# A minibinder on the surface of CheW

The binder covers a patch of the purine-binding chemotaxis protein CheW from Bacillota that is built mainly from strands, with a little helix and loop at its margins. Aliphatic side chains lie here among charged and polar groups.

Target sequence: MKQYVVFESNNQNFALNLSVVERIIELENPKKIPESSSYLLGVTQYRGMILPIIDLTKRLYDVYSNHNIDSKVIVVLWKDTQIGLLVDNVIGIKTFSEEQFENYNADIQILKEYVSGFIKAEEDITFILDTDKLFDLEQEKELLSTTEKSETPDTDPSKNIGSHEGEIEP

Starting binder, a helical protein of 64 residues: MSELERRLEELMEAYRRYPGDAELEIEMLNVYIDLFFARNGSREKRERASRRLEELIRRLRAAQ

At the outset, the binder's second helix lies across target Leu18, Ile24 and Ile93, while its third helix forms salt bridges with target Glu22. All structures and outcomes here come from computation, not experiment. Each trial modifies the best design so far, called the reference. Substituted residues always belong to the binder, and their contact partners to the target.

## 1. R46I

Arg46, in the third helix, has no lasting contact with CheW. With R46I, the binder is predicted to bind far less readily. No reliable pose emerges, and the contacts do not explain the loss.

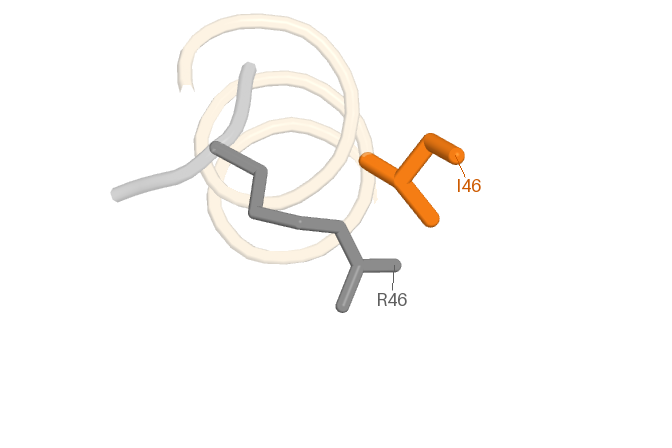
R46I laid onto the reference pose, with the old side chain gray and the new one orange; target residues, blue in other close-ups, are too distant to draw. The close-ups each come from a single predicted structure, whose polar contacts are dashed; the description keeps to bonds found in a majority of the models.

## 2. R52K+I57R

In the third helix, Arg52 forms a salt bridge with target Glu22, rests against Arg23 and lies near Arg47, while Ile57 has no steady partner. Predicted binding after R52K+I57R is reduced.

Neither new residue engages CheW. The pose shifts, and binder Glu25 and Arg48 lose their salt bridges. Arg52 may be useful despite the like charges nearby, but the effects of the two substitutions cannot be separated.

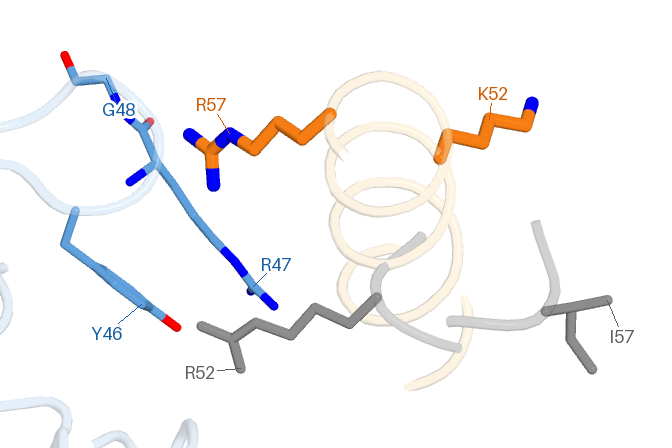
R52K+I57R near target Tyr46, Arg47 and Gly48, with the old binder laid onto the new pose.

## 3. R39P

Arg39 sits in the loop between the second and third helices, without a regular target contact. Modelled binding by the R39P variant surpasses that of the reference, and the substitution is carried forward.

Pro39 also stays clear of CheW, but binder Tyr32 now meets target Leu18 and hydrogen-bonds to Gln3. Binder Glu25 releases Lys72, and Ile33 leaves Val21. Proline restricts the backbone, so it may act indirectly by settling the neighbouring helices.

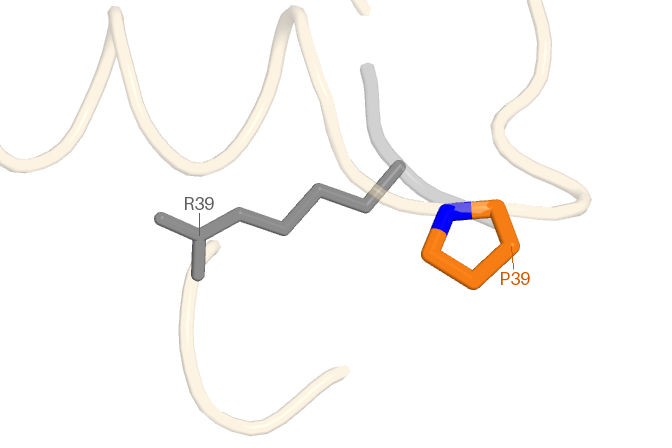
R39P, with the old binder laid onto the new pose and no target residue near enough to draw.

## 4. I57R

Ile57, in the third helix, only grazes target Ile91. By prediction, I57R is a large loss for binding. The variant has no dependable pose. A long, charged side chain may be a poor replacement for an isoleucine that helps seat the helix.

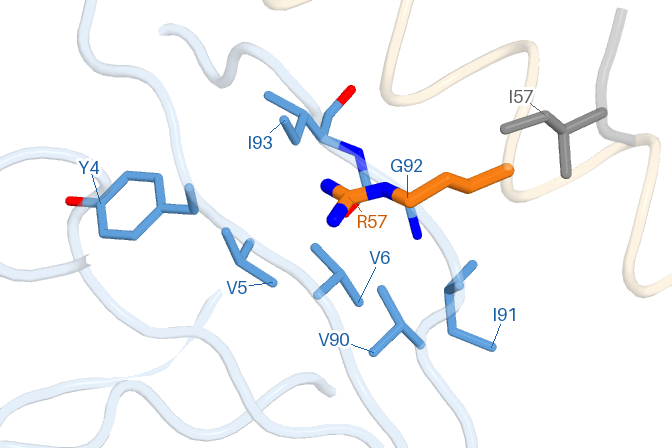
I57R laid onto the reference pose, near target Tyr4 to Val6 and Val90 to Ile93.

## 5. L8P+L53F

Neither Leu8, in the first helix, nor Leu53, in the third, steadily touches CheW. Relative to the reference, L8P+L53F greatly weakens the computed association.

The new residues find no partners either, but the pose moves, parting binder Ser50, Glu54 and Arg61 from target Gln3, Lys94 and Val90, respectively. A helix-breaking proline or a bulky ring could each distort the binder's fold.

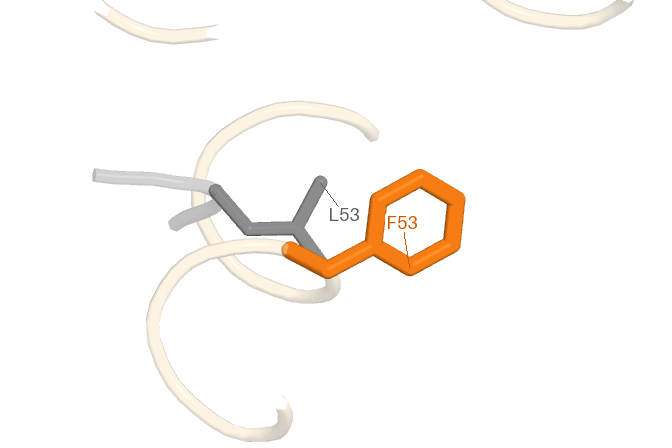
L53F, with the old binder laid onto the new pose and no target residue within drawing range.

## 6. F36V+R43L

Phe36, in the second helix, rests on target Gln3 and Leu18, while Arg43, in the third, brushes Met1. F36V+R43L leaves predicted affinity much diminished.

Val36 reaches only Leu18, and Leu43 has no stable contact. Despite gains elsewhere, binder Tyr32 loses its packing against Gln3 and Leu18, and Phe37 leaves Ser19. Valine may be too small to support this aromatic cluster, although R43L could share the responsibility.

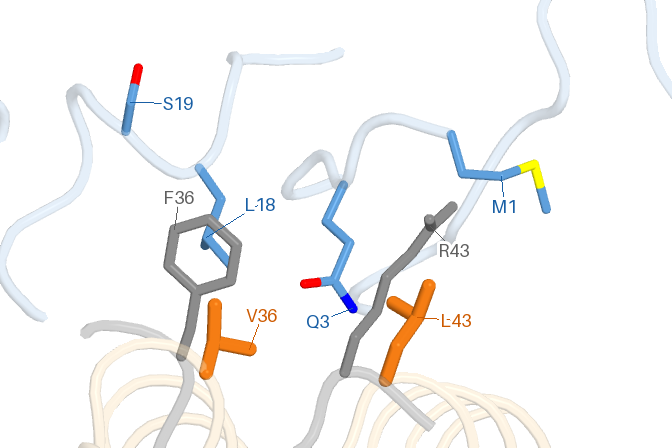
F36V+R43L with target Met1, Gln3, Leu18 and Ser19.

## 7. F36Y+A63S

Phe36 lies against target Gln3 and Leu18, whereas Ala63, at the end of the third helix, is off the interface. Carrying F36Y+A63S, the binder is expected to bind less readily.

Tyr36 keeps the same partners, Ser63 gains none, and binder Glu25 recovers its salt bridge with Lys72. These contacts do not account for the decline. Burying an unpaired hydroxyl at position 36 is one possible cost.

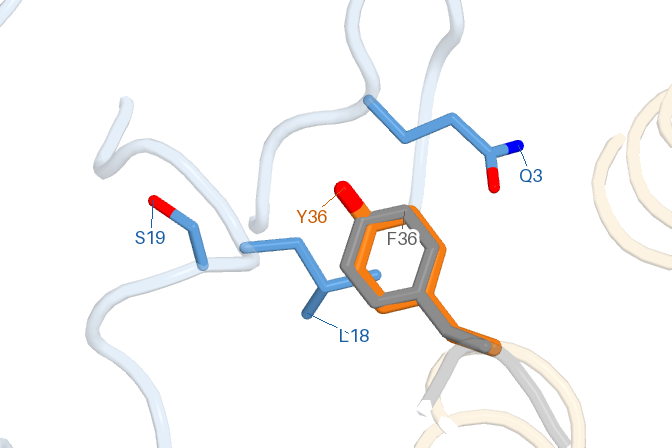
F36Y with target Gln3, Leu18 and Ser19.

## 8. A22L

Ala22, early in the second helix, lightly touches target Lys72. Computed binding after A22L is sharply reduced. The variant cannot be placed with confidence, perhaps because leucine needs more room than this edge of the interface offers.

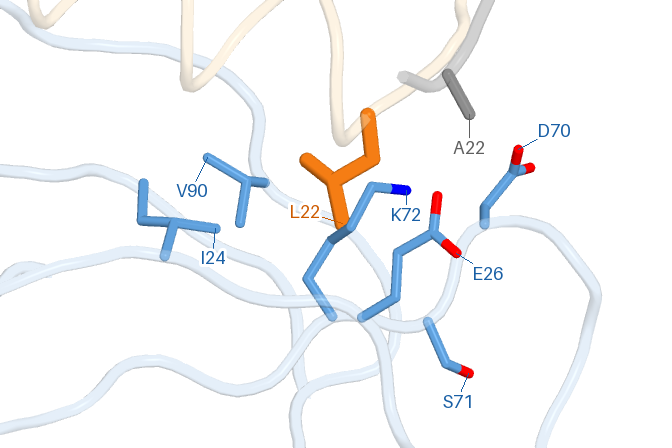
A22L laid onto the reference pose, with target residues including Ile24, Glu26 and Lys72.

## 9. S50P

Ser50, in the third helix, hydrogen-bonds to target Gln3. Predicted binding by the S50P variant trails far behind that of the reference.

The binder adopts a different pose, with Pro50 against Leu18 and Ser19. Proline lacks both serine's hydroxyl and the amide hydrogen that a regular helix needs, so it probably disturbs the helix as well as the contact.

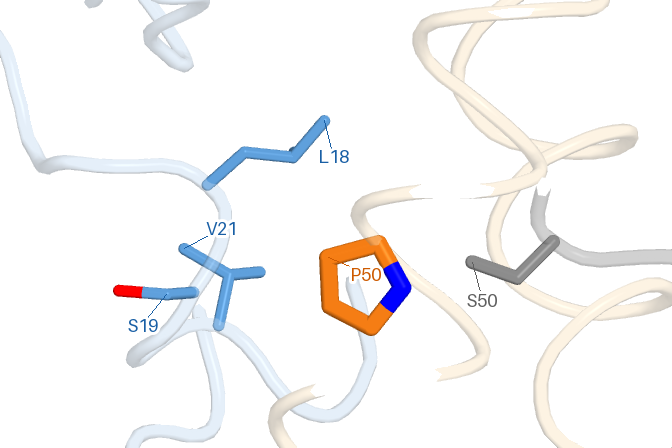
S50P with target Leu18, Ser19 and Val21, the old binder laid onto the new pose.

## 10. A22F

Ala22 presents just a methyl group near target Lys72. In the model, A22F is a heavy loss for binding. As with leucine, no trustworthy pose results, which supports the inference that bulk fits poorly here.

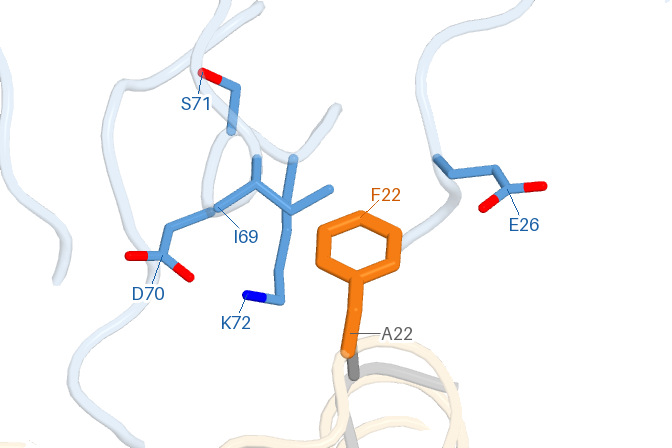
A22F with target Glu26 and Ile69 to Lys72.

## 11. I33T+E54M

Ile33, in the second helix, sits against target Ile24. Glu54, in the third, lies along Lys94 and forms a salt bridge with it. Relative to the reference, I33T+E54M severely weakens the predicted association.

In a different pose, Thr33 touches Glu22 and hydrogen-bonds to its backbone, while Met54 meets Gln3 and Ile93. Giving up the hydrophobic contact, the charge pair or both may dislodge the original arrangement.

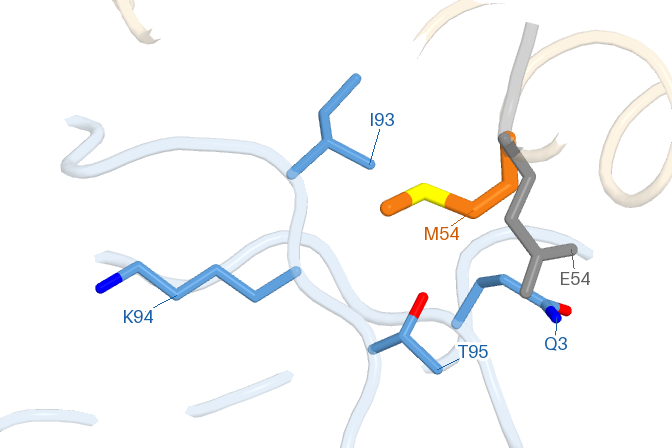
E54M with target Gln3 and Ile93 to Thr95, the old binder laid onto the new pose.

## 12. F37K+S50R

Phe37, in the second helix, leans on target Ser19, and Ser50 hydrogen-bonds to Gln3. With F37K+S50R, computed affinity improves, and both substitutions join R39P in the reference.

Lys37 retains Ser19 and adds a hydrogen bond to the Val21 backbone. Arg50 stretches across Gln3, Ile93, Lys94 and Thr95, bonding to the backbone of Ile93. Binder Glu54 now bonds to that backbone too, and Ile33 reaches Leu18. Long side chains with donor tips seem suited to these sites because they can pack and also reach backbone carbonyls. Neither substitution can be credited alone.

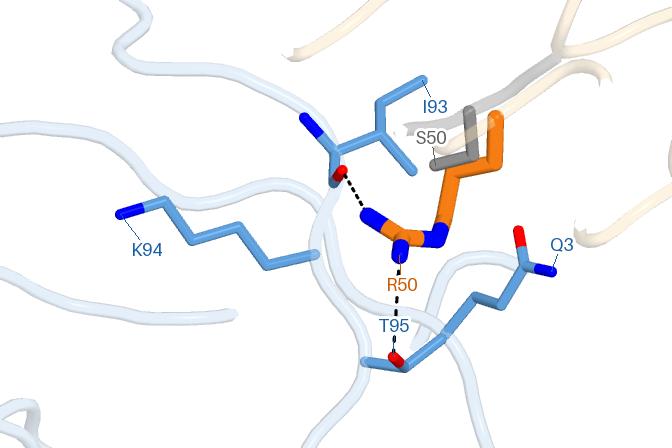
S50R with target Gln3, Ile93, Lys94 and Thr95.

## 13. I57R

In the new reference, Ile57 has no persistent target contact. Given I57R, the binder is predicted to bind less readily.

Arg57 hydrogen-bonds to the backbone of target Ile91. However, binder Arg61 loses its bonds to the Val90 and Ile91 backbone, and Glu54 no longer lies against Lys94. The two arginines may compete for the same stretch of strand, so that the new bond costs more than it supplies.

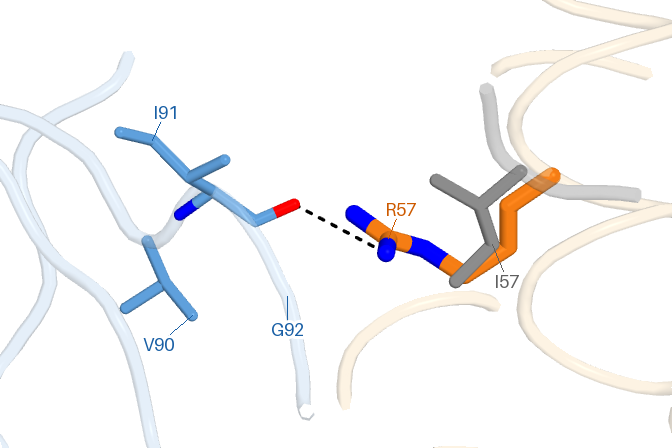
I57R with target Val90, Ile91 and Gly92.

## 14. E54Q

Glu54 hydrogen-bonds to the backbone of target Ile93 and rests against Lys94. Modelled binding after E54Q is about unchanged, and the reference keeps glutamate.

Gln54 preserves these contacts and also touches Gly92. Shape and hydrogen bonding appear to matter more here than negative charge.

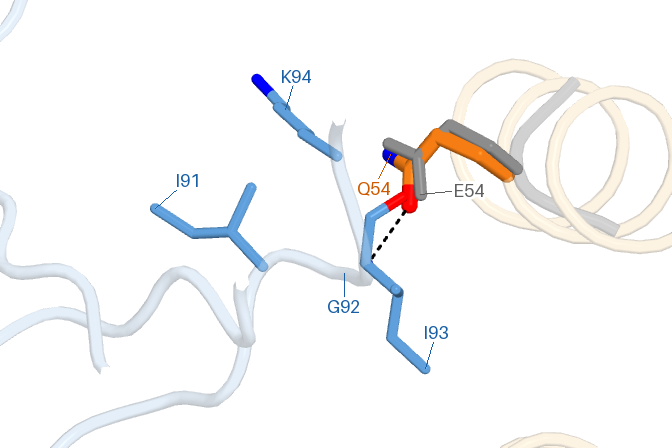
E54Q with target Ile91 to Lys94.

## 15. A22V+Y32F

Ala22 now lacks a steady partner. Tyr32, also in the second helix, covers target Gln3, Leu18 and Ile93 and hydrogen-bonds to Gln3. Expected binding by the A22V+Y32F variant trails that of the reference.

Val22 skims Ile69, Asp70 and Lys72, while Phe32 keeps Leu18 and Ile93 but loses Gln3. Other contacts rearrange: binder Glu47 bonds to Gln3, and Glu54 gives up its bond to Ile93. The missing hydroxyl is a plausible cause, as is added bulk at position 22.

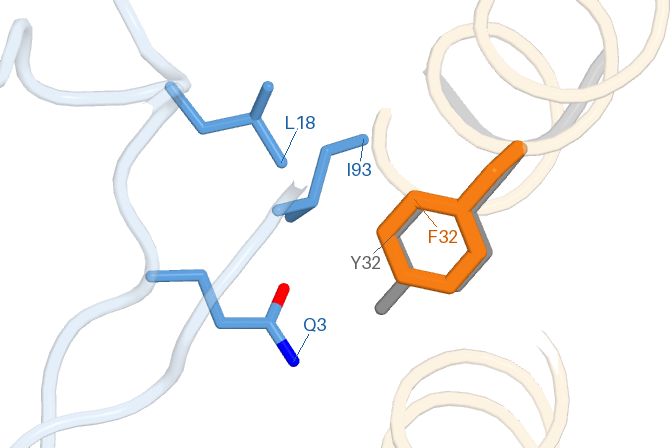
Y32F with target Gln3, Leu18 and Ile93.

## 16. E54Q+I57R

Glu54 engages target Ile93 and Lys94, while Ile57, a helical turn away, has no regular partner. As computed, E54Q+I57R is a major loss for binding.

Gln54 disengages, Arg57 scarcely reaches Ile91, and binder Arg50 loses its hold on Ile93. Since E54Q alone is roughly neutral, Arg57 probably drives the disruption, which glutamine may withstand less well than glutamate.

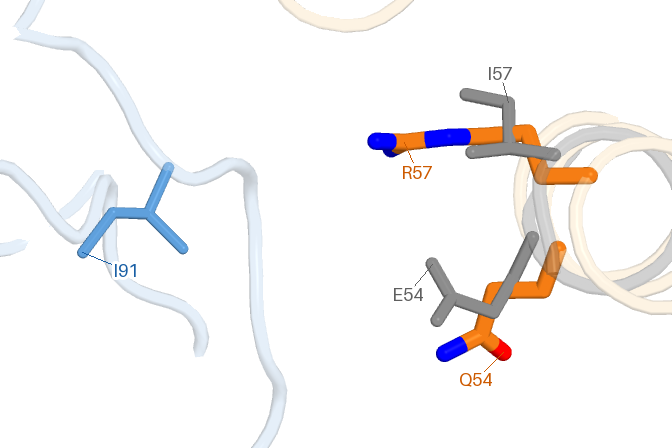
E54Q+I57R with target Ile91, the old binder laid onto the new pose.

## 17. Y32F+I57R

Tyr32 bonds to target Gln3 and lies over Leu18 and Ile93, whereas Ile57 makes no firm contact. Relative to the reference, Y32F+I57R greatly weakens the modelled association.

Phe32 only brushes Ile93, and Arg57 grazes Val90 and Ile91. Binder Leu29 slips from Ile93 to Val90, and Arg50 loses its backbone bond to Ile93. The drop exceeds that for I57R alone, suggesting that the tyrosine hydroxyl helps keep the interface aligned.

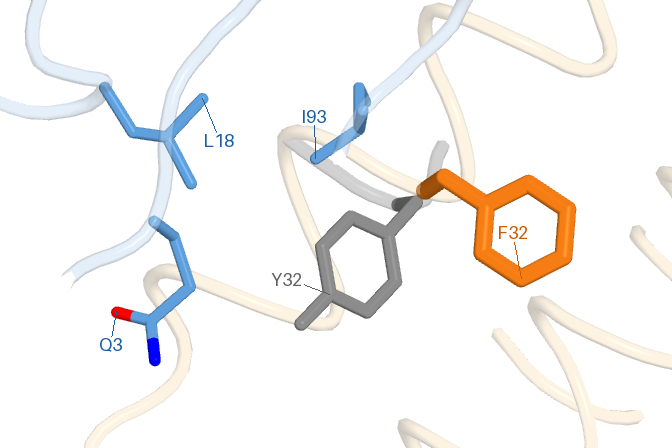
Y32F beside target Gln3, Leu18 and Ile93.

## What CheW asks of a binder

The best design is that of trial 12, carrying F37K+R39P+S50R. It is predicted to bind far better than the starting design, and its interface is modelled with confidence.

Final sequence: MSELERRLEELMEAYRRYPGDAELEIEMLNVYIDLFKAPNGSREKRERARRRLEELIRRLRAAQ

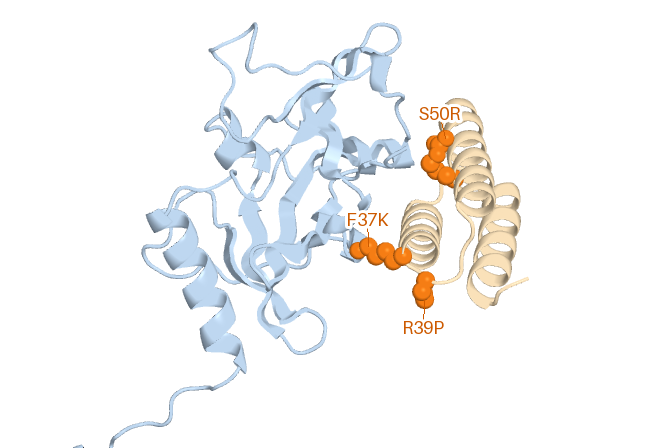
The whole final complex, with CheW pale blue, the binder pale orange and the side chains that differ from the start as orange spheres.

The predictions favor a hydrophobic face on the binder's second helix. Aliphatic Ile26, Leu29 and Ile33 gather around target Ile24, while aromatic Tyr32 and Phe36 cover target Gln3 and Leu18, the tyrosine also bonding to Gln3 and reaching Ile93. Alongside, binder Asp34 pairs with target Arg23.

Around this face, they favor polar side chains that hydrogen-bond to the target's backbone: Asn30 to Ile24, Lys37 to Val21, Arg50 and Glu54 to Ile93, and Arg61 to Val90 and Ile91. Glutamine serves about as well at binder position 54, and proline helps at loop position 39.

The predictions disfavor bulk at binder position 22, isoleucine at 46, proline at helical position 50 and arginine at 57. On the less direct evidence of paired substitutions, they also favor keeping Tyr32, Ile33 and Phe36. On this surface, an added contact seems worthwhile only when it leaves the main packing and backbone hydrogen bonds in place.